A phenylalanine, with a methionine one helical turn away, makes a greasy patch on an otherwise largely polar and charged face of a bacterial DUF86 domain-containing protein. That protein is the target here, and the binder is a 72-residue minibinder. All structures and binding outcomes below come from computer prediction, and none has been measured in the laboratory.

Target sequence: MAHRQEIENQFRKFESALKRLEEVLLIENYNDIIRDSAIKRFEFTFEMLWKLIKRISYFEGKFCNSPRQCFKFAFSIGLIEDENLFLEILEYRNLTVHTYYELNAKQVYEFLKEKGLIAFKSIYEKLKAYIDSI

Starting binder sequence: MSLKKLFRRMSLKDQVKFLRYLLNDPNADEDFDEEDKKFLKRIKSLFKKYKEEYPDDDEDDIYIYVIFDLYV

Co-folded model of the target and the binder:
């Protein structure tokens, strides 16, 4: 009922999505099934994350209404250390919805293993500390 | 191909659009077999659950929560 509880509920959805994304990215034997699962879990993790940041922005008296706006807001309050990395995450998320899925899917998967997961885990720790402090 | 298999092949954006169609068109299930009607019933149940849990959230967000639960 309070804004804090709604933030906590959204955080738990982000946490659950991130755990499942990490699980699939740790699988050593790559194939199309693992790749497609990772991309779907990335889509969920991304959506749960920026909606969580949106909820926080409302709690702080500042509205962000798009992933780009919300990542900029998160950077401004110290939840994100590397704003450009999260803008890159947004660009890769946009690649997941395209007609040439097979061409883009490998690139998205590799980005997630190399940079994306680390970025999500970094903001997860910042969000956990933030939510504990409010 | 079953509705469930077709749905799982969609992008998240298309899945949201498809759920909006399924839940708002009274004739959406007209040609569904029993397996597809069962899948739709599960979707309706999840939508009700998340709408009650997050009543102030936008409906498109509720569709995303339903989709996430279907993958969990």
């Amino acid at each position: 009922m309070a804004h804090r509880q709604e933030i906590e509920n959204q955080f738990r959805k982000f946490e659950s999505a991130l755990k499942r994304l990490e699980e699939v990215l740790l699988i050593e034997n790559y194939n199309d099934i693992i790749r497609d699962s990772a991309i779907k879990r990335f889509e969920f993790t991304f959506e749960m994350l920026w909606k969580l940041i949106k909820r926080i922005s409302y709690f702080e008296g500042k509205f962000c209404n798009s992933p780009r706006q919300c990542f900029k807001f998160a950077f401004s309050i110290g939840l994100i250390e590397d704003e450009n990395l999260f803008l890159e995450i947004l660009e890769y998320r946009n690649l997941t919805v395209h007609t040439y899925y097979e061409l883009n899917a490998k690139q998205v998967y590799e980005f997630l293993k190399e940079k994306g997961l680390i970025a999500f885990k970094s903001i997860y720790e910042k969000l956990k500390a933030y939510i504990d402090s409010i | 191909m079953s509705l469930k298999k077709l749905f799982r092949r969609m992008s998240l954006k298309d899945q949201v659009k498809f759920l909006r169609y399924l839940l708002n068109d009274p004739n959406a299930d007209e040609d569904f077999d029993e397996e597809d009607k069962k899948f739709l019933k599960r979707i309706k149940s999840l939508f009700k659950k998340y709408k009650e849990e997050y009543p102030d959230d936008d409906e498109d967000d509720i569709y995303i929560y339903v989709i996430f639960d279907l993958y969990v």

The patch is formed by the target's F44 and M48, and the helices around it present E6, K13, R20, K40, K51 and R55. Mutations always refer to the binder. Each step mutates the running best and is compared with it, beginning with the starting design, which the prediction cannot place on the target with confidence.

The first step combines S11M and L12Y, and computed binding goes down. Position 11 lies in a loop and position 12 in the binder's second helix. Both side chains grow, but the binder has no reliable placement before or after, so there are no contacts to explain the loss. The starting design remains the running best.

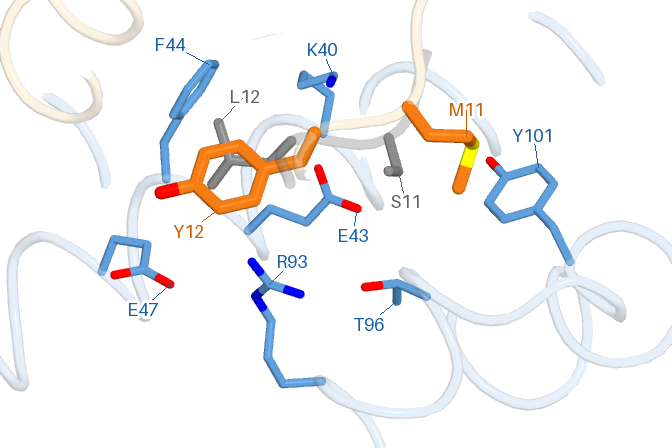
L12Y and S11M near the target's K40, E43, F44 and E47, with old side chains in gray, new ones in orange and target residues in blue. Each close-up shows one of several predicted models, with close polar atoms joined by dashes; some don't hold up in repeat predictions, and the text doesn't count them.

Y50N together with Y65F comes out ahead in the prediction, and the binder now settles into a defined position. N50, in its third helix, forms a hydrogen bond with the target's K13. F65, in its fourth, rests against the target's Q10, K13 and M48. An amide oxygen is a natural partner for a lysine's charged tip, while a ring suits methionine and the hydrocarbon stems of polar side chains. Either mutation could be responsible, and both are carried forward.

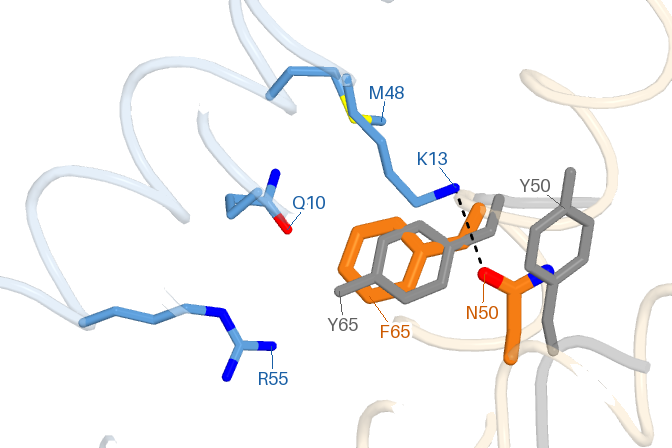
Y65F and Y50N with the target's Q10, K13, M48 and R55.

Next comes F68L, which is expected to reduce affinity. From the fourth helix, the binder's F68 spreads across the target's K13, S16, A17, F44 and M48. Leucine keeps the hydrophobic character but replaces a flat ring with a shorter, forked side chain, and the binder's placement becomes uncertain. In this design, being hydrophobic is apparently not enough to fit the spot. F68 stays.

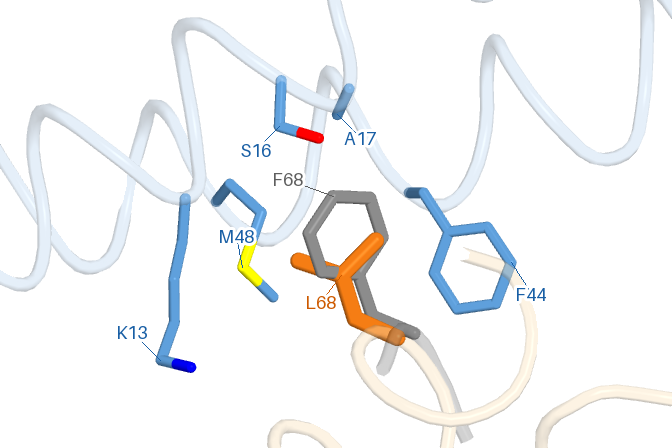
F68L with the target's K13, S16, A17, F44 and M48.

With Y71L, computed binding goes down. The binder's Y71, near the end of the fourth helix, lies against the target's K40 and F44. A tyrosine ring can meet both a lysine stem and another aromatic ring, and leucine may lack the reach or flatness to do so. The variant cannot be positioned reliably and is set aside.

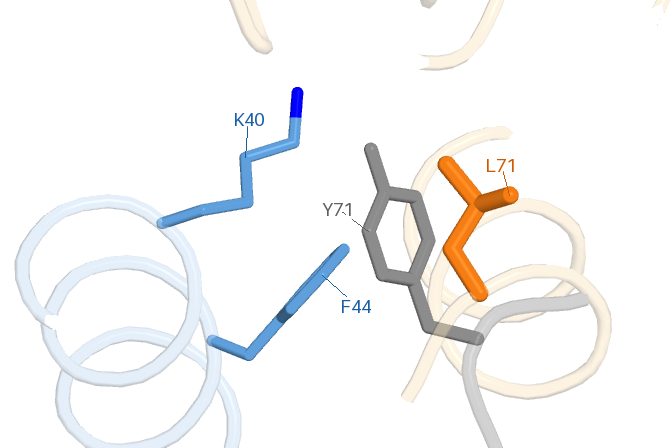
Y71L, laid onto the earlier design's pose, with the target's K40 and F44.

The pair E53R and V72L comes out far behind in the prediction. The binder's E53, in the third helix, only grazes the target's E6 and N9, while its terminal V72 leans on the target's R20. An arginine near E6 might look attractive, but it also brings positive charge toward a face bearing K13 and R55, and leucine needs more room than valine. No dependable complex emerges, and the blame cannot be divided.

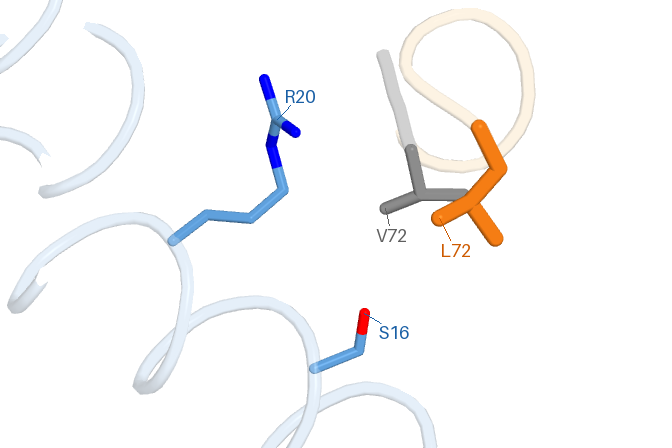
V72L, laid onto the earlier design's pose, with the target's S16 and R20.

F68H is expected to reduce affinity sharply. Histidine keeps a flat ring, but puts polar nitrogens where the binder's phenylalanine covers the target's A17, F44 and M48, and the binder loses its settled position. Burying those nitrogens without partners is a plausible cost, which would also explain why histidine fares worse here than leucine.

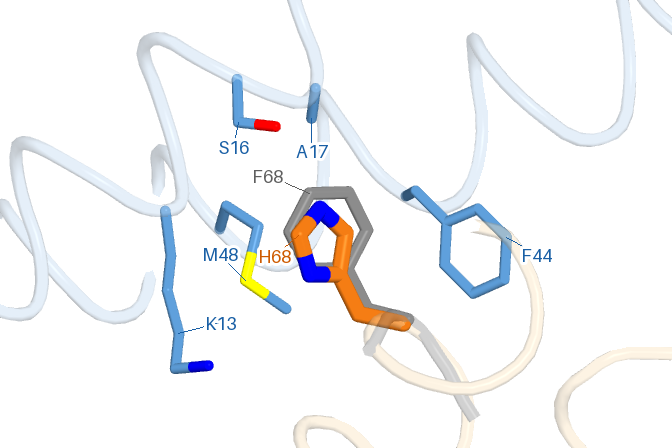
F68H with the target's K13, S16, A17, F44 and M48.

When L12A is combined with D61L, computed binding falls steeply. The binder's L12 makes only glancing contact with the target's K40, E43, F44, E47 and R93. Its D61, in the fourth helix, lies against the target's K51 and forms a salt bridge with it. Leucine cannot supply that charge, making D61L the more obvious suspect, though alanine at 12 could also weaken the binder's own fold. The variant has no trustworthy placement.

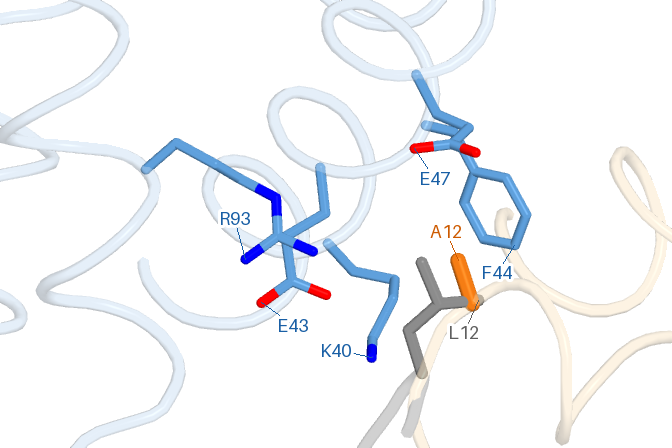
L12A with the target's K40, E43, F44, E47 and R93.

L12I with P55A comes out behind in the prediction, and the binding position becomes unclear. Neither original residue does much at the interface: L12 skims the surface around the target's F44, and the loop residue P55 just brushes the target's E6. These contacts do not explain the result. Proline stiffens a loop and isoleucine branches closer to the backbone than leucine, so the cost may lie in the binder's shape.

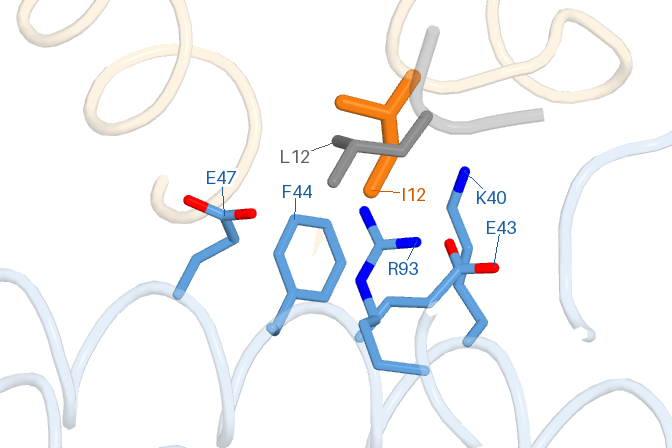
L12I with the target's K40, E43, F44, E47 and R93.

The step that pairs D69V with Y71Q lowers computed binding. Both sit in the fourth helix, where D69 forms a salt bridge with the target's K13 and Y71 covers its K40 and F44. Valine removes the charge and glutamine removes the ring, and the prediction no longer settles on a complex. Either loss could matter, although the result agrees with Y71L in suggesting that the ring is useful.

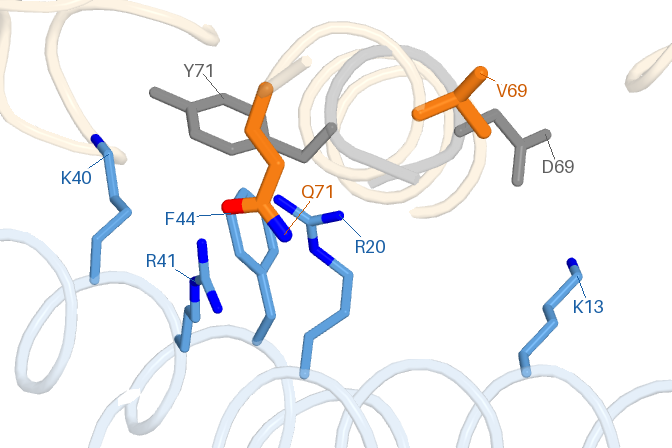
Y71Q and D69V with the target's K13, R20, K40, R41 and F44.

Q15E and I67F together are expected to reduce affinity. The binder's Q15, in the second helix, hydrogen-bonds to the target's K40, and its I67, in the fourth, sits against the target's F44. On paper both mutations look sensible, offering an acid to a lysine and a ring to a ring. Yet the placement turns unreliable, perhaps because phenylalanine crowds the patch or because glutamate is costly to shield from water. The running best still carries only Y50N and Y65F.

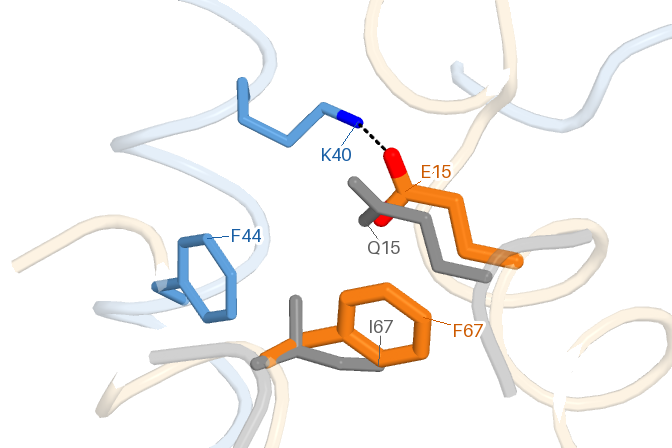
Q15E and I67F with the target's K40 and F44.

With D61N and D69A, computed binding goes down a long way. These binder aspartates form salt bridges with the target's K51 and K13, respectively. Asparagine preserves the shape but not the charge, alanine preserves neither, and the binder no longer finds a definite position. Every variant so far that neutralizes either aspartate has lost ground, which suggests that the charges matter, though neither has been changed alone.

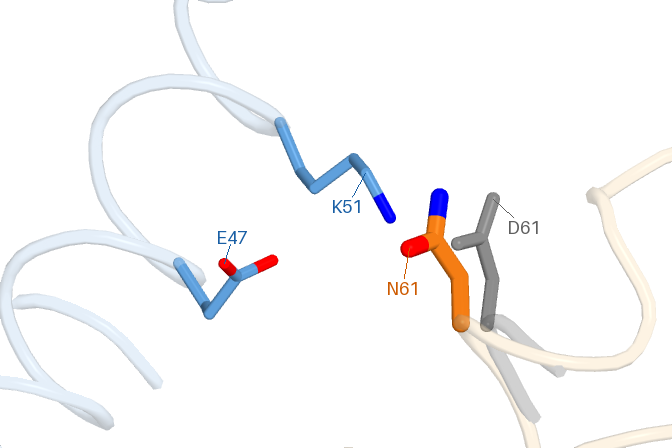
D61N, laid onto the earlier design's pose, with the target's E47 and K51.

Y54F is expected to enhance affinity. In the loop after the third helix, the binder's Y54 rests against the target's N9, K13 and R55 and hydrogen-bonds to the backbone of its Q10. Phenylalanine gives up that bond, but keeps the other contacts and also fits against the target's E6 and Q10. Elsewhere, the binder's Q15 loses its hydrogen bond to the target's K40. Broader contact for the ring seems to outweigh both losses, and this becomes the running best.

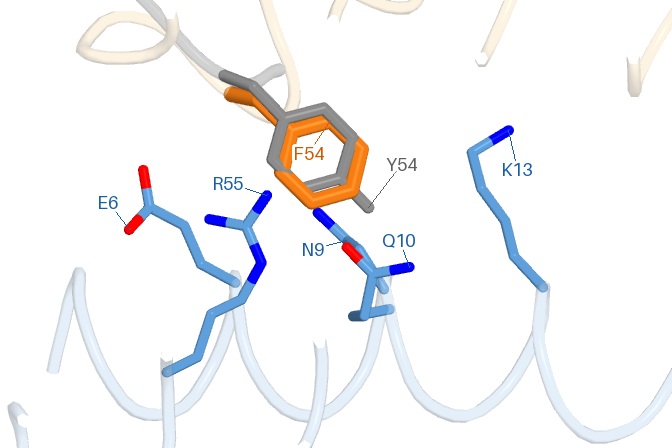
Y54F with the target's E6, N9, Q10, K13 and R55.

Combining F65Y, which restores the original tyrosine, with F68V raises computed binding. Y65 keeps the ring's contacts with the target's Q10, K13 and M48 and adds hydrogen bonds to its Q10 and R55. V68 lets go of the target's K13, S16 and A17 but still meets F44 and M48. The binder's Q15 and the backbone of its M10 now hydrogen-bond to the target's K40, its V72 reaches the target's S16, and its D56 no longer sits close to the like-charged E6 of the target.

Both mutations are kept, and neither can claim the gain alone. The result does show that position 68 can do without a ring in this setting, despite F68L. Valine may fit where leucine does not, or the new tyrosine may compensate. It also hints that Y50N was the useful half of the earlier pair.

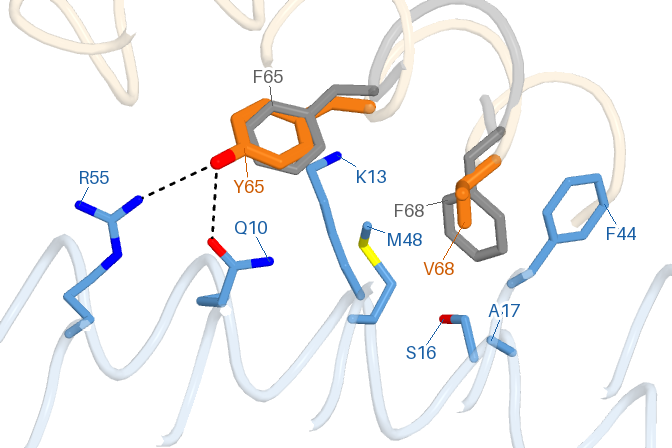
F65Y and F68V with the target's Q10, K13, S16, A17, F44, M48 and R55.

Q15S comes out far behind in the prediction. Serine still hydrogen-bonds to the target's K40, as does the backbone of the binder's F7 now, and the binder's L12 closes in on the target's E43 and F44. However, the binder's Y65 loses its hydrogen bond to the target's Q10, and its Y71 leaves the target's K40. The shorter side chain may draw this end of the binder inward at the expense of the fourth helix. Q15 is retained.

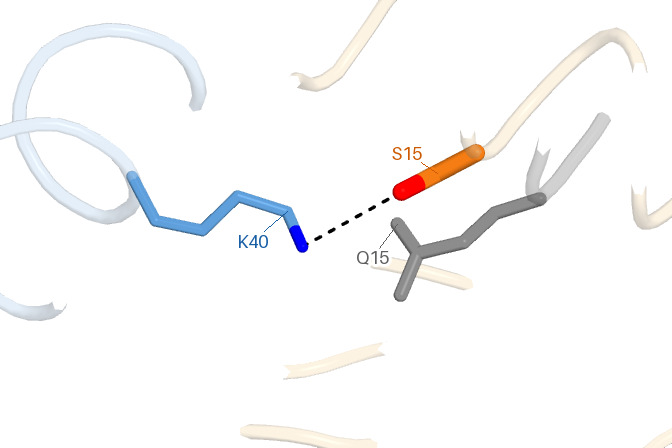
Q15S with the target's K40.

For F7I with I64M, the computed binding drops heavily. Position 7, in the first helix, has no lasting target contact with either side chain. In the fourth helix, I64 only grazes the target's M48, whereas the longer M64 reaches its F44 and E47. The whole binder shifts: its L12 engages the target's E43 and its D61 pairs with the target's K13, while its N50 loses K13 and its F54 leaves the target's E6 and N9. The new contacts apparently do not repay the old ones, and either mutation could cause the movement.

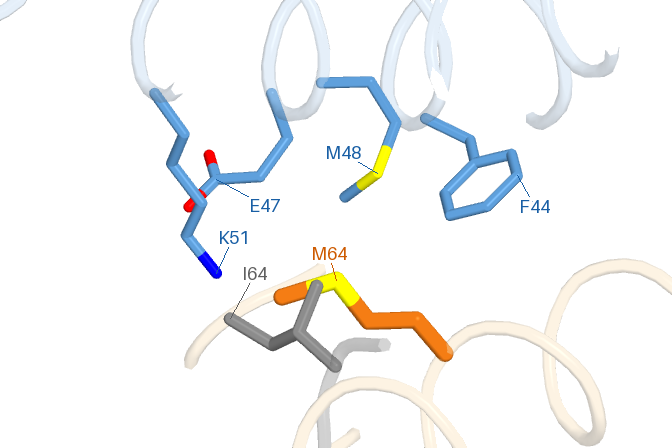
I64M with the target's F44, E47, M48 and K51.

M10Y is expected to reduce affinity. This binder loop residue hydrogen-bonds to the target's K40 through its backbone, and tyrosine does the same. The contacts therefore offer no explanation, though the bulkier ring may sit less comfortably within the binder. Methionine stays.

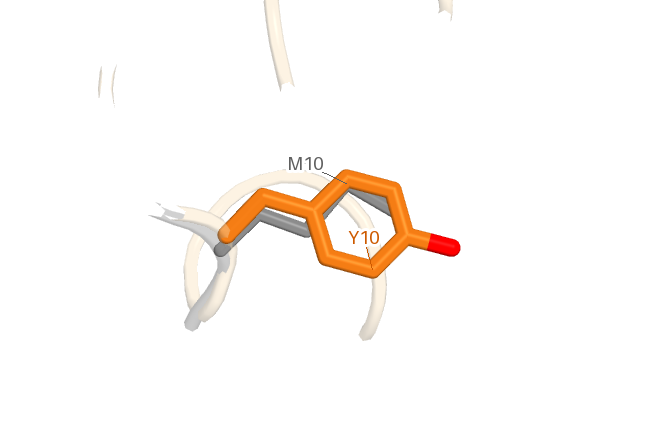
M10Y, with no target residue close enough to be drawn.

D57V sends computed binding sharply down. The binder's D57, in the loop before the fourth helix, forms a salt bridge with the target's R55. Valine cannot pair with arginine, and the binder's position becomes uncertain. Because this mutation comes alone, it is the clearest evidence for keeping an interface aspartate, although aspartate may help shape the loop as well as supply charge.

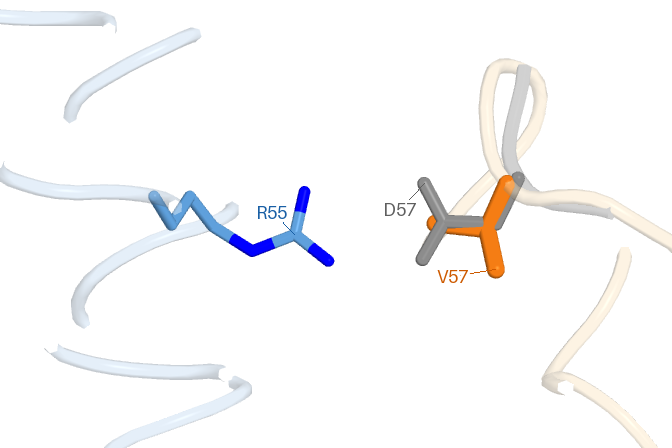
D57V, laid onto the earlier design's pose, with the target's R55.

R8D comes out ahead in the prediction and is kept. Neither side chain at this first-helix position makes a persistent target contact, and the binder's Y71 even loses touch with the target's K40. Direct contacts do not account for the gain. One possibility is that a more negative binder suits a site rich in lysine and arginine.

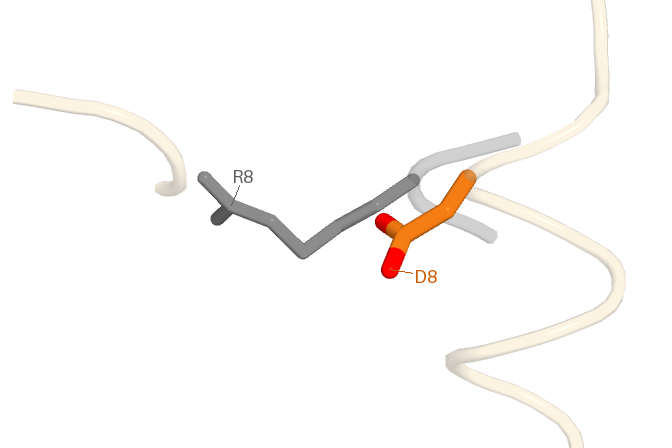
R8D, with no target residue close enough to be drawn.

That design is the overall best. It differs from the start by R8D, Y50N, Y54F and F68V, comes out far ahead of it in the prediction, and has a confidently modelled interface.

Final binder sequence: MSLKKLFDRMSLKDQVKFLRYLLNDPNADEDFDEEDKKFLKRIKSLFKKNKEEFPDDDEDDIYIYVIVDLYV

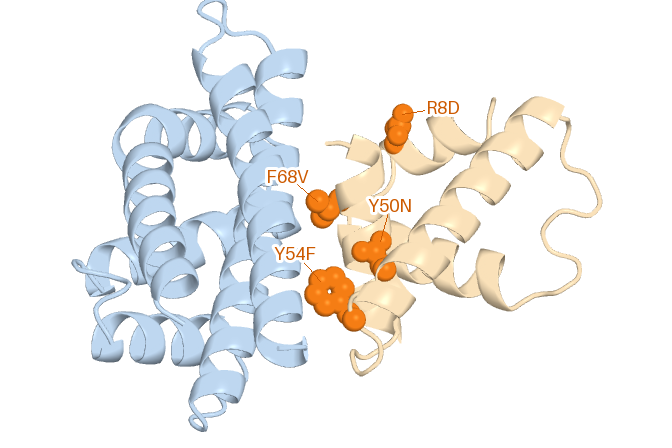
The whole final complex, with the target in pale blue, the binder in pale orange and the side chains that differ from the start as orange spheres.

Against this target, the predictions favor a binder that covers F44 and M48 with well-fitted hydrophobic side chains. The binder's fourth helix does this with I67, V68 and the ring of Y71, and V72 extends the contact to the target's S16 and R20. Rings are favored where they lie along polar side chains, with the hydroxyl decided case by case: tyrosine at binder position 65, where it bonds to the target's Q10 and R55, and phenylalanine at 54, where the plain ring makes broader contact.

Around this core, the predictions favor partners for the target's positive charges: binder aspartates at 57, 61 and 69 for R55, K51 and K13, asparagine at 50 for K13, and glutamine at 15, with the backbone of M10, for K40. One possible weakness remains in the binder's K49, which sits near the like-charged K13 of the target. The predictions disfavor neutralizing those aspartates, placing histidine or leucine at 68, removing the ring at 71, shortening Q15 to serine, and gaining local contacts at the cost of displacing the rest of the interface.